The binder, a nanobody, covers a patch of the human Werner syndrome protein where helices and neighbouring loops present methionine, valine, proline and isoleucine side chains among charged and polar groups. All structures and binding effects described here are computed, and however reasonable they seem, none has been measured.

Target sequence: GSSGSSGSSQPVISAQEQETQIVLYGKLVEARQKHANKMDVPPAILATNKILVDMAKMRPTTVENVKRIDGVSEGKAAMLAPLWEVIKHFCQTNSVQTDLFSSTKPQSGPSSG

Starting nanobody: QVQLVETGGGLVQAGGSLRLSCAASGNSPSFVVMGWYRQAPGKQRELVAAIDDDGLTLYADSVQGRFTISRDNAKNAVYLQMNSLTPEDTAVYFCNAKRFRGRSGSRFEAYWGQGTQVTVSS

Predicted complex (target, then binder):
Amino acid sequence: GSSGSSGSSQPVISAQEQETQIVLYGKLVEARQKHANKMDVPPAILATNKILVDMAKMRPTTVENVKRIDGVSEGKAAMLAPLWEVIKHFCQTNSVQTDLFSSTKPQSGPSSG
Amino acid sequence: QVQLVETGGGLVQAGGSLRLSCAASGNSPSFVVMGWYRQAPGKQRELVAAIDDDGLTLYADSVQGRFTISRDNAKNAVYLQMNSLTPEDTAVYFCNAKRFRGRSGSRFEAYWGQGTQVTVSS
């Protein structure tokens, strides 16, 4: 398939990748609840469901990469470290790739959609 | 030695409005999450509203549509506009602010104000 630009509204992912994302998303939901409780913040303030979906898809494992997720401010990035540690562990255990971002560097300014 | 100072509490008639303000003392760090909690006599303290540094807000179901949280990042201040007040809103309201430190984010500092009384008379 082609790369580098949006073509279709339907993603082209394997059944195995879809299952990986679903399982990882569930683990991130569990981690969100646990760590939100420890931090005394509402779970949605720690990470919205949209952020968790994007984290399950892109699987960031560094502060630099988690900041590339839409909705993650520089201040919030530090709150998400427990979640990216879950991603690291899950991906090591299941032999799947992490940090599925394009090779272009993120821009340092705010980006409005 | 960060201190959060609440203002704007007081006595108001049912159906009325109040605006609470909370500002950090001079040399305060930037906070990631700020919010308001309340505690009525004999009850547990409960979250009223929270707002993160990107403007994402969350409200307790009991205040939905009546209260609005906002913040001024430059002033390290958070505000709560309370409309359509009822006697059930009577409580001490506490400002809370959090910053997160370290690589893991598990190191956090939470700061609390001393509280401001809101009393809604019927």

Numbering runs sequentially along each chain and follows no antibody scheme. At the start, the nanobody's framework L47 and CDR2 residues A50, L56 and L58 cover target P42 and I45. CDR1 residues V32 and V33 meet target M79, while CDR3 residues F100 and F108 lie against target M39. Binder D52, D53 and K98 make polar links to target K76, S73 and D40, respectively. Each variant is built on and compared with the incumbent, the best design so far.

## Variant 1: positions 101 and 109

With R101→P and E109→Y in CDR3, predicted affinity increases, and both swaps are kept. Neither position has a stable target contact before or after, but binder F108 now also rests against target K38. The benefit may be indirect, perhaps through a change in loop shape.

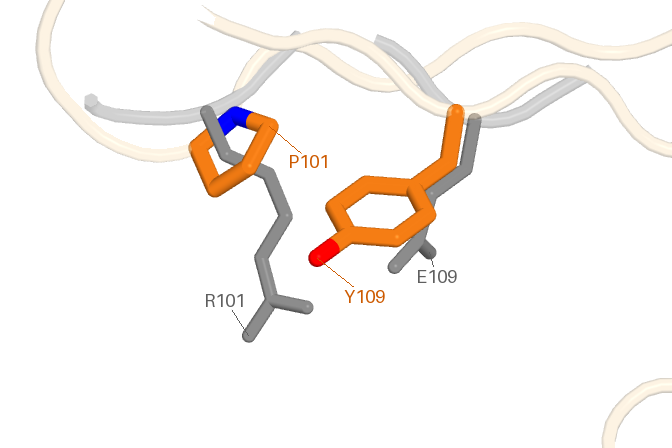
R101→P and E109→Y, with old side chains gray and new ones orange; target residues, blue in the close-ups, are too distant to appear here. The close-ups each come from a single predicted structure, whose polar contacts are dashed; only those that persist from model to model count as bonds in the text.

## Variant 2: positions 32 and 52

V32→N in CDR1 and D52→A in CDR2 are expected to hurt greatly. The variant cannot be placed reliably on the target. In the incumbent, V32 touches target G75 and M79, and D52 forms a salt bridge with target K76. Either making a nonpolar contact polar or removing the charge pair could be responsible.

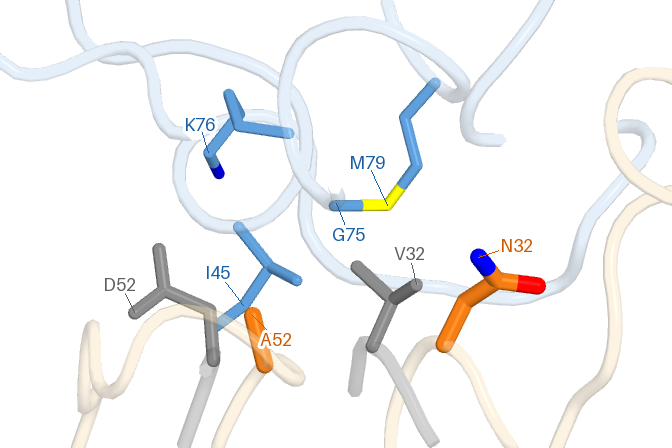
V32→N and D52→A with target I45, G75, K76 and M79.

## Variant 3: positions 56 and 108

A design carrying L56→W in CDR2 and F108→R in CDR3 is predicted to bind far worse, and its placement is uncertain. The incumbent's L56 lies against target I45, and its F108 against target K38 and M39. Tryptophan may be too bulky, while arginine would bring positive charge toward a lysine.

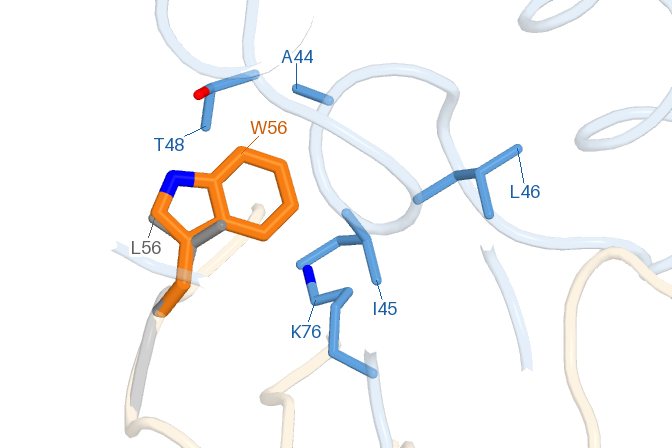
L56→W, overlaid on the incumbent's pose, with target A44, I45, L46, T48 and K76.

## Variant 4: positions 32, 56 and 110

The combination of V32→N, L56→Y and the CDR3 swap A110→S badly underperforms in silico. No trustworthy bound arrangement emerges. Binder A110 has no lasting contact to lose, so suspicion falls on replacing the aliphatic side chains that meet target G75, M79 and I45. V32→N recurs from variant 2, though again in company.

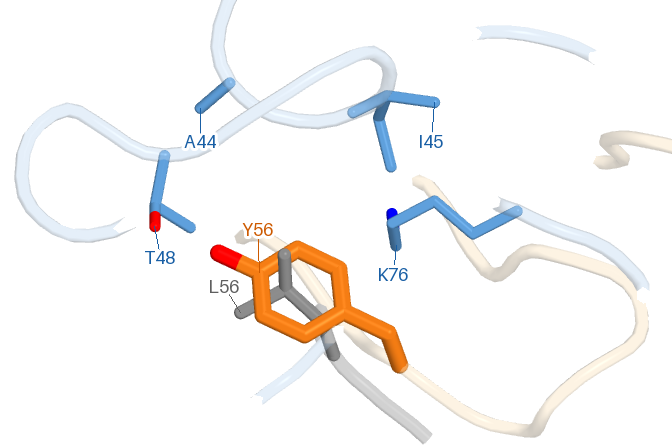
L56→Y with target A44, I45, T48 and K76.

## Variant 5: positions 58 and 110

Together, L58→A in CDR2 and A110→S in CDR3 are predicted to boost binding greatly, and this variant becomes the incumbent. Alanine retains leucine's contacts with target P42 and I45, and binder L56 additionally reaches target T48. A smaller side chain may let CDR2 settle more comfortably. Binder S110 makes no steady contact, although an indirect contribution remains possible.

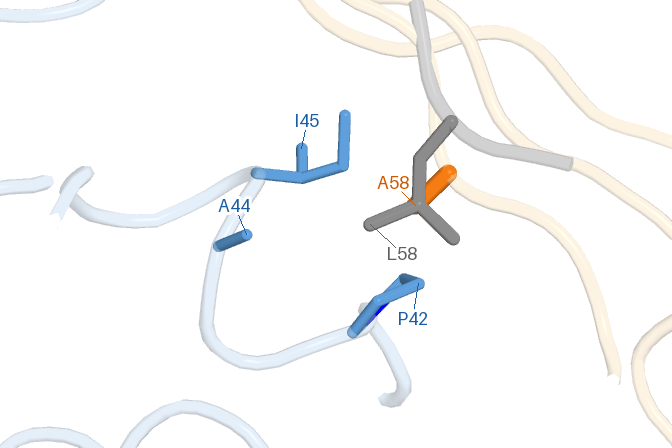
L58→A with target P42, A44 and I45.

## Variant 6: positions 54, 102 and 106

D54→Q in CDR2, with G102→K and S106→L in CDR3, is expected to help, and all three swaps carry forward. Where D54 only grazes target G71 and S73, glutamine sits against S73. Leucine gives position 106 a nonpolar contact with target A81, whereas K102, like the glycine, merely brushes target A78. Binder F100 also gains contact with that alanine.

These additions apparently outweigh the losses: binder V33 leaves target V41, binder L56 leaves target T48, and binder K98 gives up its hydrogen bond to the target D40 backbone.

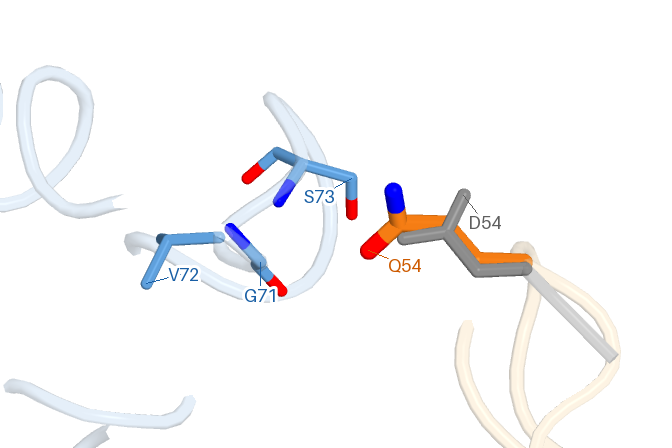
D54→Q with target G71, V72 and S73.

## Variant 7: positions 52 and 100

After D52→V and F100→I, predicted affinity decreases sharply. Valine touches target I45 but cannot replace the salt bridge to target K76. Isoleucine keeps target A78 and M79 yet loses M39, plausibly because it lacks the reach of a phenyl ring. Binder L56 also parts from target I45.

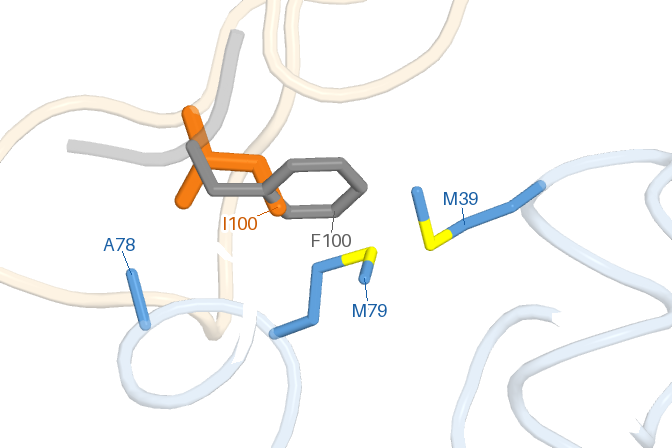
F100→I with target M39, A78 and M79.

## Variant 8: positions 56 and 106

The L56→F and L106→T variant is predicted to bind worse. Phenylalanine spreads from target I45 onto A44 and T48, and binder Y37 and K98 gain hydrogen bonds to target D40. However, threonine loses target A81, while binder F100 and F108 lose target A78 and K38, respectively. Looser CDR3 packing seems to cost more than the new contacts return.

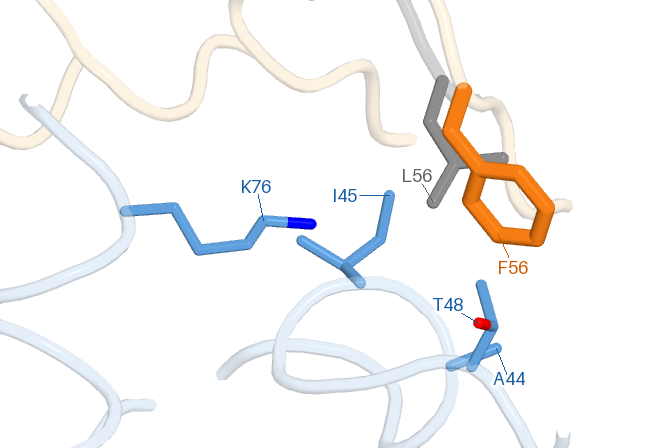
L56→F with target A44, I45, T48 and K76.

## Variant 9: positions 51, 100 and 104

I51→L in CDR2, joined by F100→H and S104→D in CDR3, is predicted to diminish binding greatly. Binder position 51 still only skims target I45, and 104 remains without a stable partner. The more polar histidine keeps target A78 but loses both M39 and M79, making it the likeliest cause. A new salt bridge from binder K102 to target E74 does not compensate.

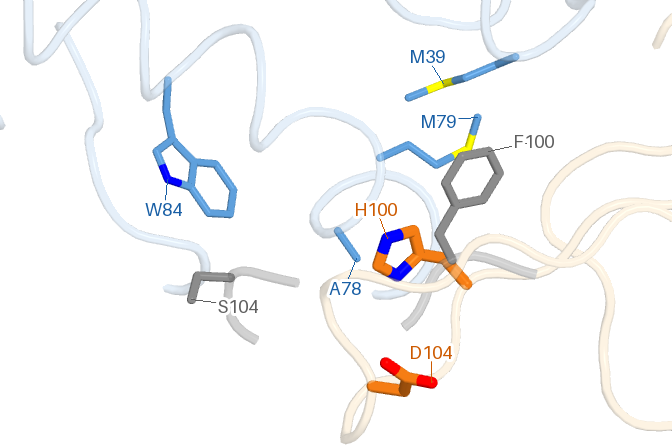
F100→H and S104→D with target M39, A78, M79 and W84.

## Variant 10: positions 98, 101 and 108

With K98→E, P101→W and F108→Y, all in CDR3, the design underperforms in silico by a wide margin. Its bound position is unresolved, so only the old contacts offer clues. Binder K98 lies on target V41, beside the acidic D40, which might repel a glutamate. Removing proline, or adding a hydroxyl near target K38 and M39, could also contribute.

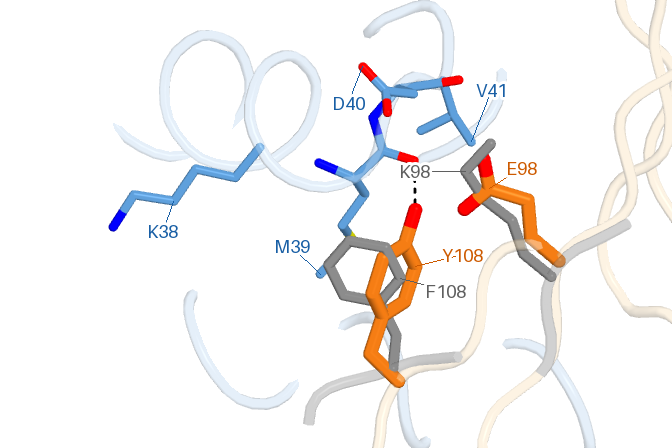
K98→E and F108→Y with target K38, M39, D40 and V41.

## Variant 11: positions 98 and 101

K98→N and P101→M are expected to hurt considerably. The shorter asparagine trades lysine's packing on target V41 for glancing contact with M39, D40 and V41. Methionine loses proline's faint touch on target A78, and binder F108 slips from target K38. Lysine's long hydrocarbon stem, proline's rigidity, or both may help seat CDR3.

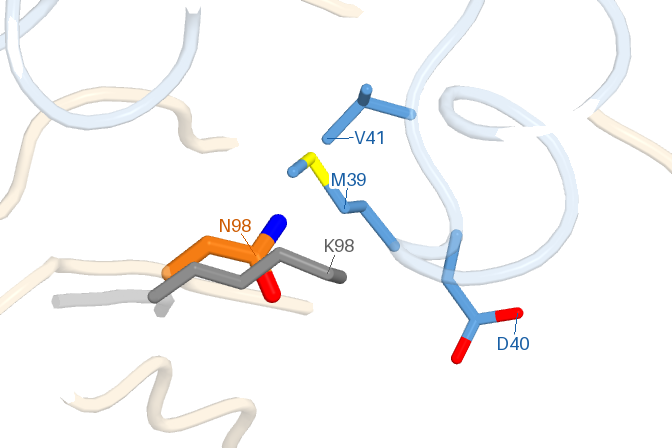
K98→N with target M39, D40 and V41.

## Variant 12: positions 56 and 108

When L56→R accompanies F108→L, predicted affinity decreases. Arginine leaves target I45 for T48 and hydrogen-bonds to the target G71 backbone, but its charge sits near target K76, where repulsion is likely. The smaller leucine at 108 holds target M39 without reaching K38. Binder V33 and F100 also lose target M79 and M39, respectively.

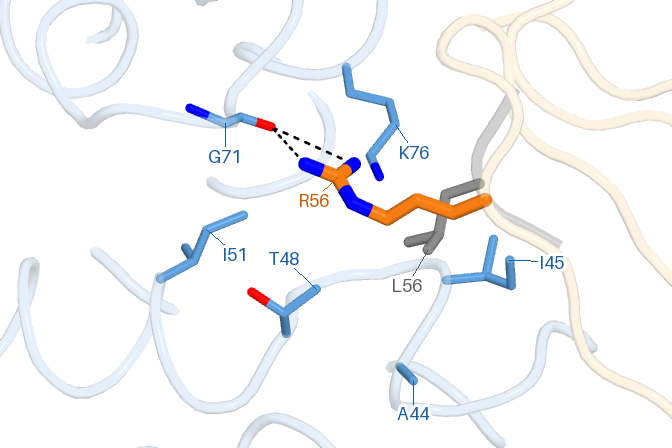
L56→R with target A44, I45, T48, I51, G71 and K76.

## Variant 13: positions 32 and 101

V32→Y and P101→K give a design predicted to bind much worse. In this incumbent V32 fits against target G75 and K76, whereas tyrosine only grazes target K76 and M79, suggesting a poor fit for a large ring. Lysine at 101 finds no steady partner. Binder F100 loses target M39 and binder F108 loses target K38, consistent with a disturbed CDR3.

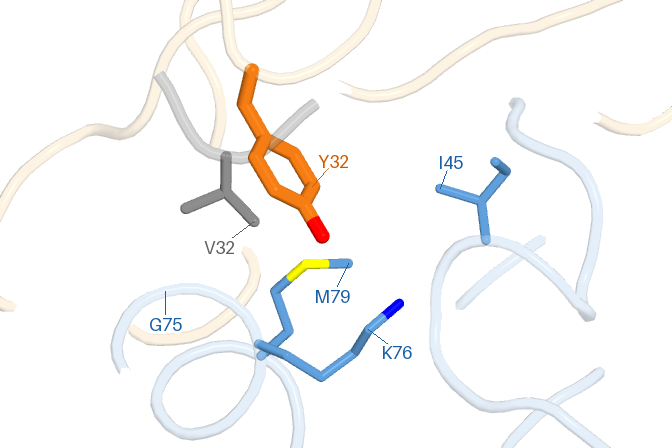
V32→Y with target I45, G75, K76 and M79.

## Variant 14: positions 100 and 108

The aromatic swaps F100→Y and F108→W are predicted to diminish binding. Tyrosine still meets target M39, A78 and M79, and tryptophan still meets target K38 and M39, so the contacts do not explain the decline. Larger rings bearing polar groups may suit this methionine-rich surface less well.

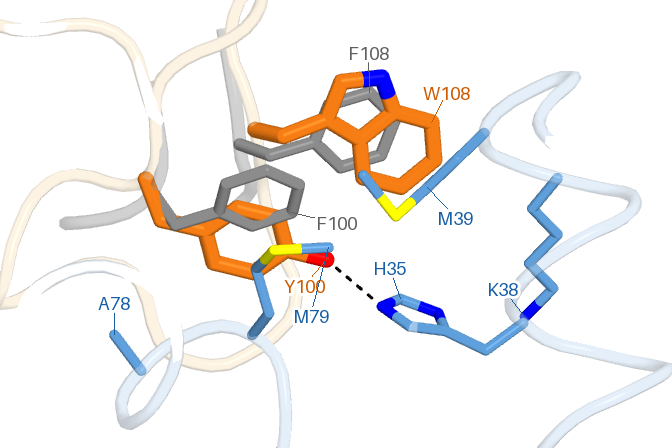
F100→Y and F108→W with target H35, K38, M39, A78 and M79.

## Variant 15: positions 33 and 58

Pairing V33→T in CDR1 with A58→P in CDR2 is expected to hurt severely. Threonine, similar to valine in shape but polar, keeps target I45 and loses M79. Proline preserves alanine's contacts with target P42 and I45 but may strain the backbone. Binder F108 loses target K38, and gains elsewhere, including a salt bridge from binder R45 to target D40, do not rescue the design.

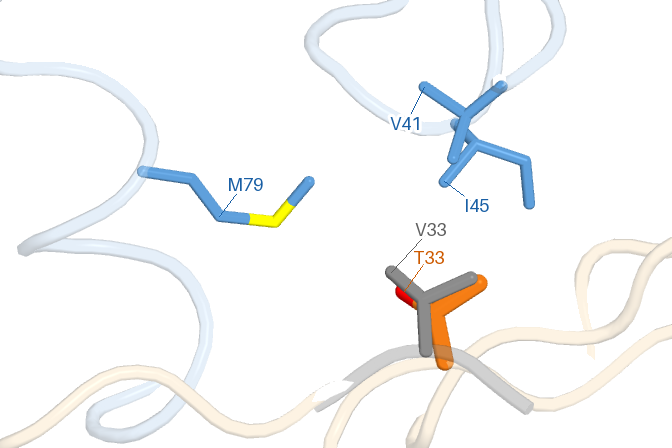
V33→T with target V41, I45 and M79.

## Variant 16: positions 57 and 58

With T57→P and the reversion A58→L in CDR2, predicted affinity decreases steeply. Leucine touches target A44 as well as P42 and I45, while proline loses threonine's slight contact with target I45. Binder L56 also leaves I45, and binder F100 leaves target A78. This agrees with the preference for a small residue suggested by variant 5, although proline could itself distort CDR2.

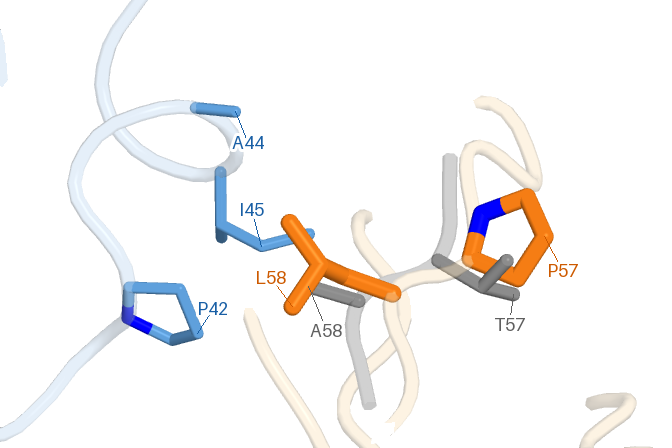
A58→L and T57→P with target P42, A44 and I45.

## The final design and the target's preferences

The best design overall is variant 6, which is predicted to bind far better than the start and has a confidently modelled interface. It carries D54→Q, L58→A, R101→P, G102→K, S106→L, E109→Y and A110→S.

Final sequence: QVQLVETGGGLVQAGGSLRLSCAASGNSPSFVVMGWYRQAPGKQRELVAAIDDQGLTAYADSVQGRFTISRDNAKNAVYLQMNSLTPEDTAVYFCNAKRFPKRSGLRFYSYWGQGTQVTVSS

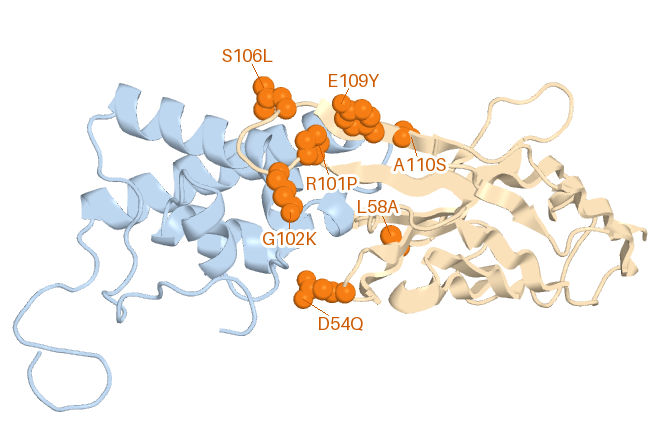
The final complex, with the target pale blue, the binder pale orange and side chains that differ from the start as orange spheres.

Because the swaps come in groups, preferences at single positions remain inferences. The predictions favor compact nonpolar side chains over target P42 and I45, supplied by binder V33, L47, A50, L56 and A58, and a valine at 32 against target G75 and K76. In CDR3 they favor phenylalanines at 100 and 108 over the target methionines, leucine at 106 against target A81, lysine at 98 along target V41, and possibly proline at 101 to shape the loop. Among polar contacts, they favor an acidic residue at 52 for target K76, binder D53 and Q54 at target S73, and framework Y37 bonding to the target D40 backbone.

The predictions disfavor polar replacements at binder 32 and 33, aromatic or positive residues at 56, proline at 57 or 58, bulk at 58, and even conservative changes to either phenylalanine. Extra hydrogen bonds and salt bridges are not expected to repay the loss of nonpolar packing on this surface.